Mutating a minibinder against a PARP-type domain-containing protein

The target is a PARP-type domain-containing protein from Candidatus Rokubacteria bacterium.

Target sequence: MRLACVRSPVATCEATMNQESLRLLIRHKIQDGRLPHDSLTRVWSTASDGETCDACDTILAKDQMLMEGMTLAPGRKPLQLHVRCFQVWDHERRTA

Starting binder sequence: QPFFEDFKDAPFKLDLDEENKVLYIMMRYEGRIVLEMIPLKYAIGNVNRIALDLNELYMEFASNPIKNGFKEFEKKVREIVKKYQ

Structure prediction before any mutation:
């Protein structure tokens, strides 16, 4: 259902943000502490029930697989990301 | 193994246990479980990459479950684990 974002050849769904824009947003969030620089120590996946991605700030489609995880930092809530955003975040944190 | 007792139908869970010096890995496919471990010295810095590899494997297998059985899934999980050792 949420693949409805591919209906128009001109319009790109907001859930499929331009790759360069996503990369820069994530890099900025790492730099200002909204996303962790450190690797996760616990990682799991789940089917989304309307969570908001911590990287791109858009809503995950119902039943879309999302990556969740935790760093060592005590008291922090789990990170919740699109799989694509998780890949971009992991790459950017290694180079930021 | 407290982490694995919270099975919310997640296809995988990874837990880096610095005290026991291992990364614990649980994969669930077709109602069956694969448990693996990677020594900490190989897991350090690689947890996210391992998670991405395991998610990719799960998505590939789940996309065609009639053709993709548990025995081959287990073999592929072990290949991923070996890749990092």
């Amino acid at each position: 259902m949420r693949l409805a974002c591919v209906r128009s050849p001109v319009a790109t769904c907001e859930a499929t943000m331009n790759q360069e824009s996503l990369r820069l947003l994530i890099r900025h969030k790492i730099q200002d502490g909204r996303l962790p620089h450190d690797s996760l120590t616990r990682v799991w996946s789940t089917a989304s029930d309307g969570e908001t991605c911590d990287a791109c700030d858009t809503i995950l489609a119902k039943d879309q697989m999302l990556m969740e995880g935790m760093t060592l930092a005590p008291g922090r809530k789990p990170l919740q990301l699109h799989v694509r955003c998780f890949q971009v975040w992991d790459h950017e944190r290694r180079t930021a | 193994q407290p982490f694995f007792e919270d099975f919310k139908d997640a296809p995988f869970k990874l837990d880096l246990d610095e005290e026991n010096k291992v990364l614990y890995i649980m994969m669930r496919y077709e109602g069956r479980i694969v448990l693996e471990m990677i020594p900490l010295k190989y897991a350090i810095g690689n947890v996210n990459r391992i998670a991405l590899d395991l998610n990719e494997l799960y998505m590939e297998f789940a996309s065609n479950p009639i053709k993709n059985g548990f025995k081959e899934f287990e073999k592929k999980v072990r290949e991923i684990v070996k890749k990092y050792q």

Every structure and effect described here is a prediction, and none rests on a binding measurement.

The first variant carries N48D, in the binder's second helix, and is predicted to bind more weakly than the starting design. Binder Asn48 lies against target Phe86, Trp89 and Asp90 and forms a hydrogen bond to Asp90. Aspartate loses that bond and puts a negative charge beside the target's carboxylate. It gains salt bridges to target Arg93 and Arg94 and hydrogen bonds to Ser39 and the Leu40 backbone, but these apparently do not repay the cost. The starting design remains the parent sequence, the best so far and the basis for the next variant.

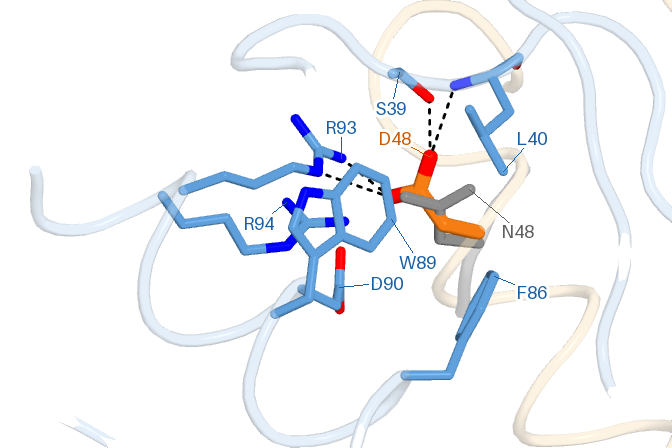
The N48D site, with the old side chain in gray, the new one in orange, and target residues including Phe86, Trp89, Asp90, Arg93 and Arg94 in blue. Throughout, dashed lines are the polar contacts of just the one model drawn; the text counts only contacts that most of the models share.

With L14K, in the binder's first strand, predicted binding is far weaker. Binder Leu14 pairs with target Val43 through a backbone hydrogen bond, which lysine could in principle also make. The variant cannot be placed reliably on the target, so its contacts are unknown. One possibility is that the leucine side chain holds the strand in position through nonpolar packing that a charged residue cannot supply.

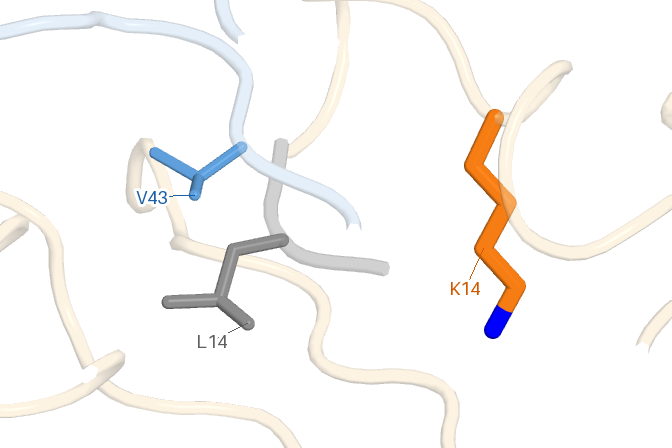
L14K beside target Val43, with the variant superimposed on the parent's pose.

G45E, in the loop before the binder's second helix, is computed to be favorable. The backbone of binder Gly45 forms a hydrogen bond to target Arg94, and Glu45 does the same, so the contacts do not explain the gain. A negative charge may suit the neighborhood of target Arg93 and Arg94, or replacing glycine may stiffen the loop. G45E becomes part of the parent sequence.

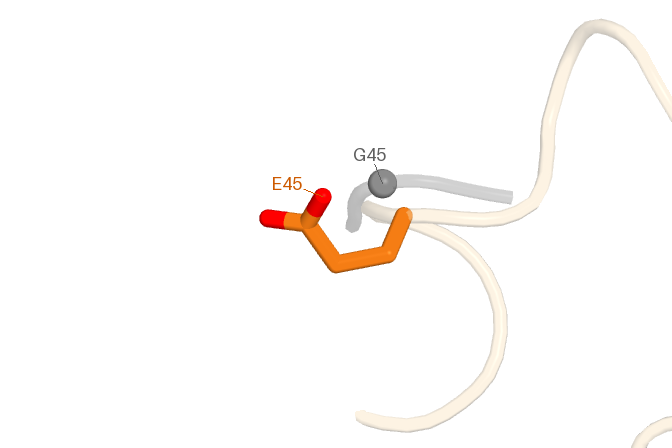
The G45E site, with no target residue near enough to be drawn.

The strand mutation L14I leaves predicted binding essentially unchanged. Binder Ile14 keeps the backbone bond to target Val43 and now also nestles against that residue. Elsewhere, binder Asn55 gains a hydrogen bond to target Ser45, while binder Phe3 loses touch with target Trp44. An aliphatic side chain of the same size seems an adequate substitute, but it offers no advantage and Leu14 is retained.

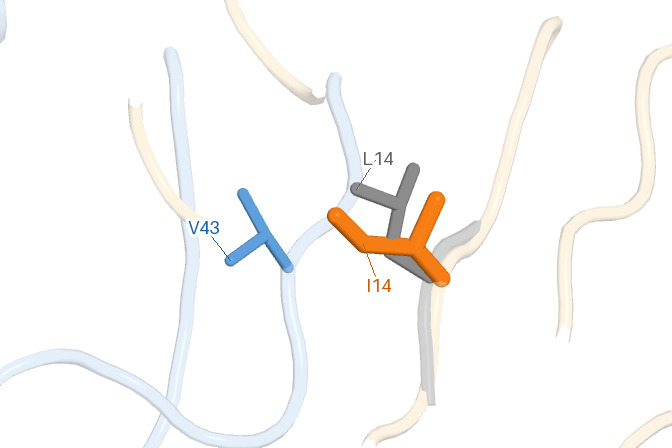
L14I shown with target Val43.

The variant L52Q, in the second helix, is predicted to bind far more weakly. Binder Leu52 rests on Phe86 and Gln87 of a target helix. Glutamine preserves these contacts and adds a hydrogen bond to target Asp90. The likely difficulty is that an amide must shed water to sit against a phenyl ring, and the new bond does not make up for the lost hydrophobic surface.

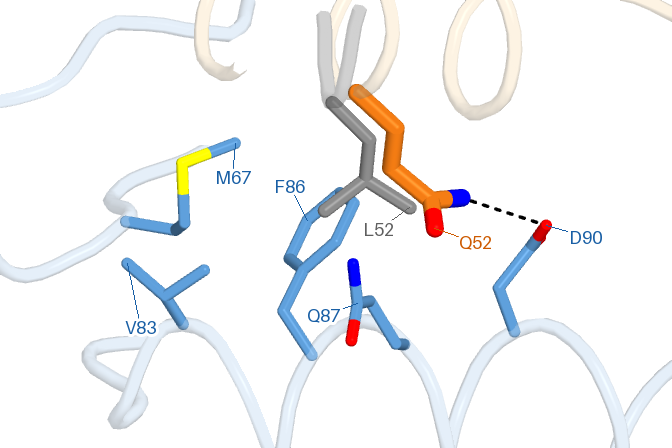
L52Q among target Met67, Val83, Phe86, Gln87 and Asp90.

At the same position, L52M is computed to be unfavorable, though less so than glutamine. Methionine meets target Phe86 and Gln87 just as leucine does. Its nonpolar character probably accounts for the milder loss, while the remaining penalty suggests that branched leucine fits better than a longer, more flexible chain.

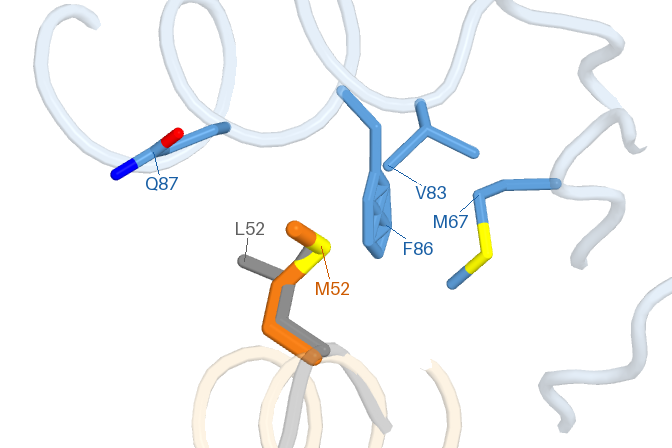
L52M facing target Met67, Val83, Phe86 and Gln87.

L16F+L52F alters the strand and the helix together, and predicted binding is much weaker. In the parent sequence, binder Leu16 touches target Thr41 and pairs with its backbone, while binder Leu52 covers target Phe86 and Gln87. No dependable arrangement of the complex emerges with the phenylalanines. Either ring could be too bulky for its place, and their effects cannot be separated.

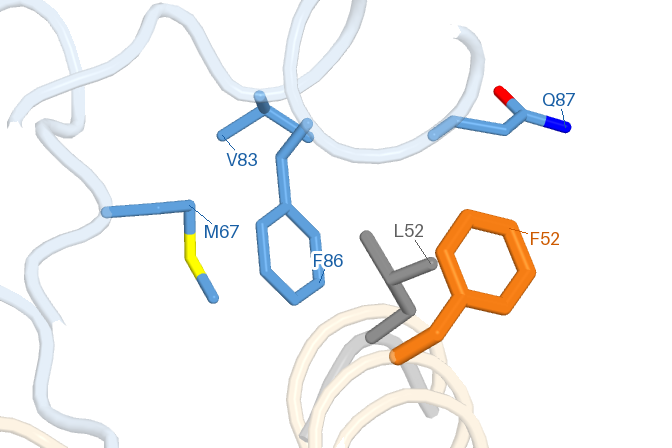
The L52F mutation of L16F+L52F, with target Met67, Val83, Phe86 and Gln87.

With L14I+L16S, both in the first strand, the design is predicted to bind about as tightly as the parent sequence. The backbone bonds to target Val43 and Thr41 survive. Binder Ser16 still touches Thr41 and adds a hydrogen bond to its backbone. Since L14I alone is neutral, position 16 appears to need its backbone pairing more than a large hydrophobic side chain. Neither mutation is carried forward.

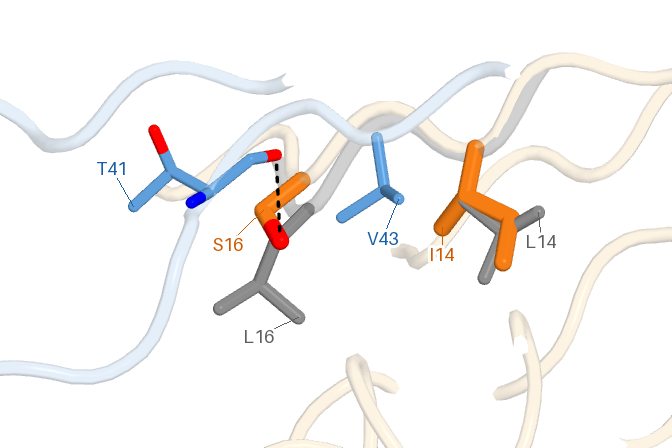
L14I+L16S alongside target Thr41 and Val43.

The helix variant N48Y+N55M is computed to be strongly unfavorable. Binder Asn48 normally fits against target Phe86 and Trp89 while bonding to Asp90, and binder Asn55 contacts target Met67. Both replacements are larger, and the variant's position on the target is too uncertain to interpret. Crowding by tyrosine is plausible, but methionine may contribute as well.

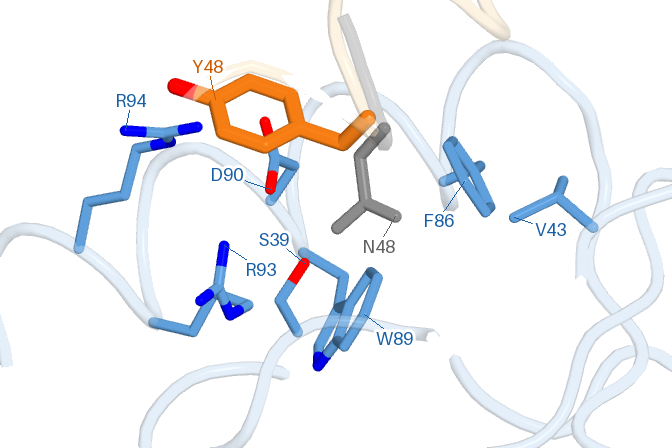
The N48Y mutation of N48Y+N55M, superimposed on the parent's pose, with target residues including Phe86, Trp89 and Asp90.

K13M, in the first strand, makes no appreciable difference to predicted binding. Binder Lys13 lies along target Trp44, and methionine reaches both Trp44 and Arg42. Neighboring contacts shift: binder Asp6 gains a salt bridge to target Arg42, for example, while binder Pro11 leaves target Met65 and binder Phe12 leaves target Val43. The gains and losses may simply cancel, and the parent sequence keeps Lys13.

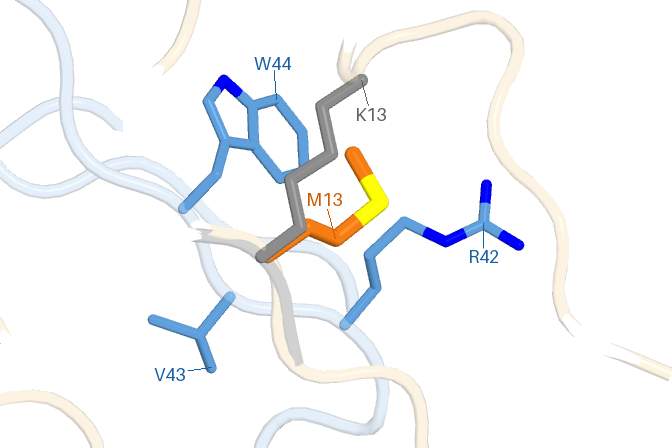
K13M with target Arg42, Val43 and Trp44.

F12H+E45A, which combines a strand mutation with a loop mutation, is predicted to bind much more weakly. Binder Phe12 spreads across target Val43, Trp44, Ser45 and Met67, and binder Glu45 bonds to target Arg94 through its backbone. The variant yields no trustworthy model of the interface. Histidine may be too polar for this largely nonpolar patch, but alanine also removes the glutamate that helped earlier, so neither can be assigned the loss.

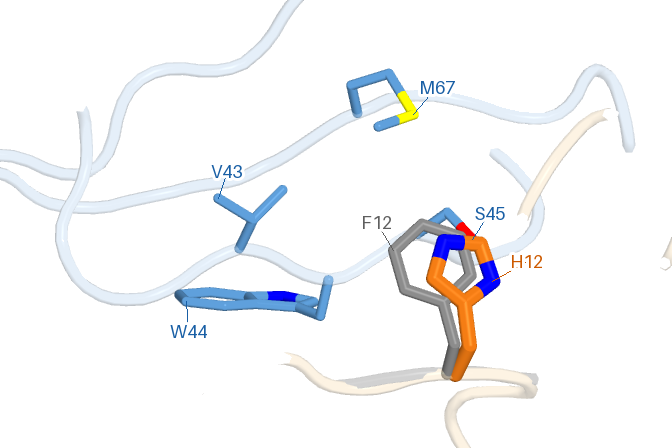
The F12H mutation of F12H+E45A, with target Val43, Trp44, Ser45 and Met67.

For L14D+L52T, predicted binding is far weaker. The binder leucines being replaced pair with target Val43 and lie against target Phe86 and Gln87, respectively; where their replacements sit is unresolved. Aspartate brings a charge into the strand, and threonine is smaller, more polar and less suited to a helix than leucine. Given the earlier variants at these positions, both could be harmful.

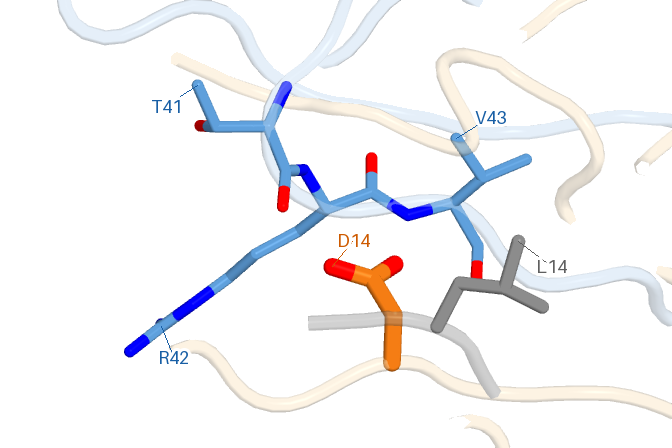
The L14D mutation of L14D+L52T, superimposed on the parent's pose, with target Thr41, Arg42 and Val43.

The single mutation L14H is computed to be highly unfavorable. The complex is too uncertain to show whether the binder's backbone bond to target Val43 persists. Histidine is usually mostly uncharged, so the result suggests that polarity or ring shape can upset this position even without a full charge.

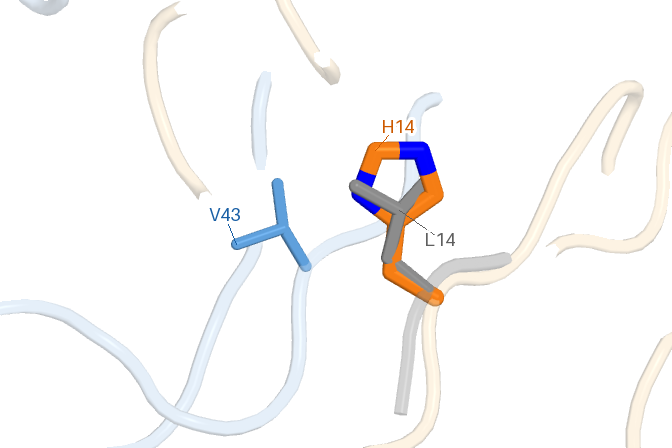
L14H next to target Val43.

With L14F, the binder is again predicted to bind far more weakly. Here too, the parent's pairing with target Val43 gives way to a poorly defined complex. Phenylalanine is nonpolar, so hydrophobicity alone is evidently insufficient. The tolerance for isoleucine points to a requirement for aliphatic shape and moderate size.

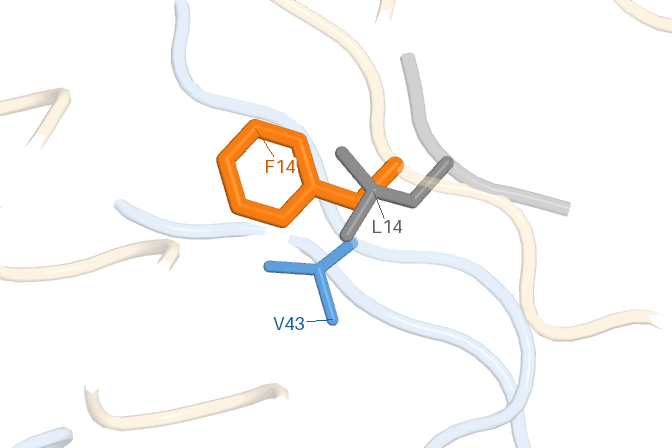
L14F in relation to target Val43.

F4L, in the loop near the binder's amino terminus, weakens predicted binding. Neither phenylalanine nor leucine makes a lasting contact with the target here, and a new hydrogen bond from binder Asn55 to target Ser45 does not explain a loss. Phe4 may act indirectly by supporting the binder's own structure, and it stays in the parent sequence.

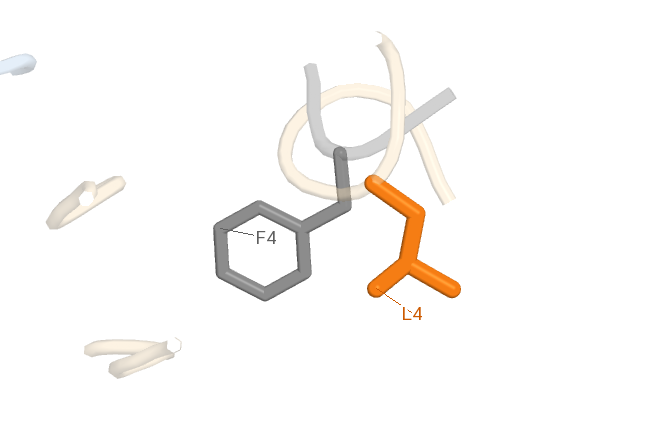
The F4L site, where no target residue lies close enough to be shown.

F7R+N55V, which changes the amino-terminal loop and the second helix, is predicted to bind more tightly. Binder Phe7 has no persistent target partner, whereas Arg7 lies against target Trp44. Binder Val55 keeps the contact that asparagine made with target Met67 and also reaches Val83. In addition, binder Phe12 gains a backbone hydrogen bond with target Ser45, although binder Pro11 loses contact with target Met65. Arginine often associates well with a tryptophan ring, and valine matches its nonpolar neighbors, so either or both could be responsible. Both join G45E in the parent sequence.

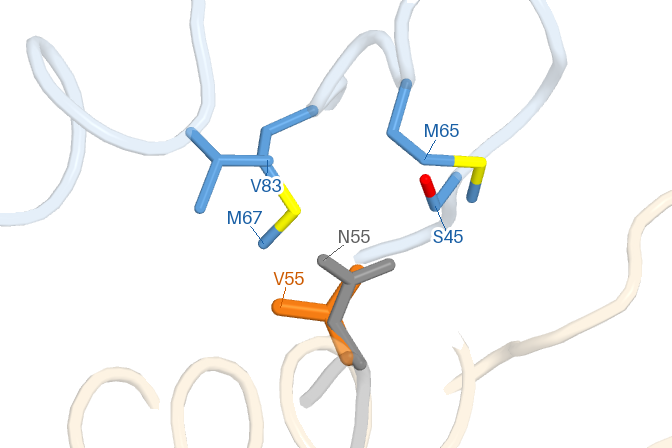
The N55V mutation of F7R+N55V, with target Ser45, Met65, Met67 and Val83.

On this new parent sequence, L14W makes predicted binding much weaker. Binder Trp14 retains the backbone bond to target Val43 and adds contacts with Val43, Trp44 and Ser45. Binder Arg7 also gains a salt bridge to target Glu68, and binder Pro11 meets target Thr46. These additions do not account for the loss. As with phenylalanine, a bulky ring may disturb packing that leucine satisfies, and a more extensive interface need not be a more favorable one.

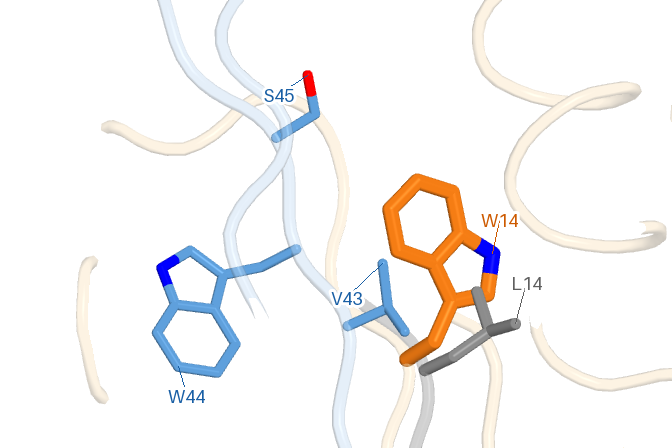
L14W with target Val43, Trp44 and Ser45.

The strand mutation F12M gives stronger predicted binding. Like phenylalanine, binder Met12 touches target Val43, Trp44, Ser45 and Met67 and pairs with the Ser45 backbone. Binder Pro11 trades target Ser45 for Thr46, and binder Arg7 forms a salt bridge to target Glu68. Those new contacts also appear with L14W, so they do not by themselves ensure an improvement. Flexible, nonpolar methionine may adapt to this surface better than a rigid ring. The mutation is retained.

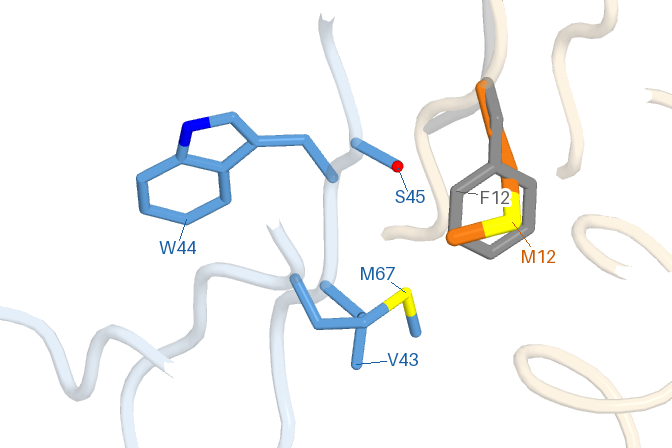
F12M against target Val43, Trp44, Ser45 and Met67.

The best design overall is F7R+F12M+G45E+N55V. It is predicted to bind far more tightly than the starting design, and its interface is modelled with confidence.

Final binder sequence: QPFFEDRKDAPMKLDLDEENKVLYIMMRYEGRIVLEMIPLKYAIENVNRIALDLVELYMEFASNPIKNGFKEFEKKVREIVKKYQ

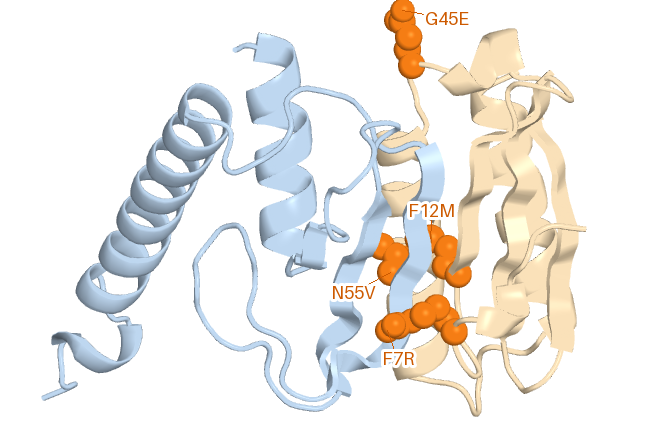
The whole final complex, with the target in pale blue, the binder in pale orange, and side chains that differ from the start as orange spheres.

The predictions favor a binder that pairs a strand with the target strand running from Thr41 to Thr46. Binder positions 12, 14 and 16 supply backbone bonds to target Ser45, Val43 and Thr41, respectively, and binder Asp15 forms a salt bridge to target Arg42. Position 12 does best with nonpolar methionine. Position 14 calls for leucine or isoleucine, whereas position 16 can accept serine and position 13 either lysine or methionine.

On the binder's second helix, the favored residues are neutral asparagine at 48, bonding to target Asp90, and leucine at 52, against target Phe86 and Gln87. Valine at 55 joins binder Tyr58 and Met59 over the nonpolar patch formed by target Met65, Met67 and Val83. Its predicted benefit is seen only together with arginine at 7, which reaches target Trp44 and Glu68. Glutamate is preferred to glycine at loop position 45.

The predictions argue against charged or aromatic side chains at binder position 14, aspartate at 48, and replacing Leu52, especially with a polar residue. They also favor keeping binder Phe4, although it has no lasting contact with the target. Extra hydrogen bonds and salt bridges are not expected to rescue a side chain whose size, polarity or charge is at odds with its surroundings.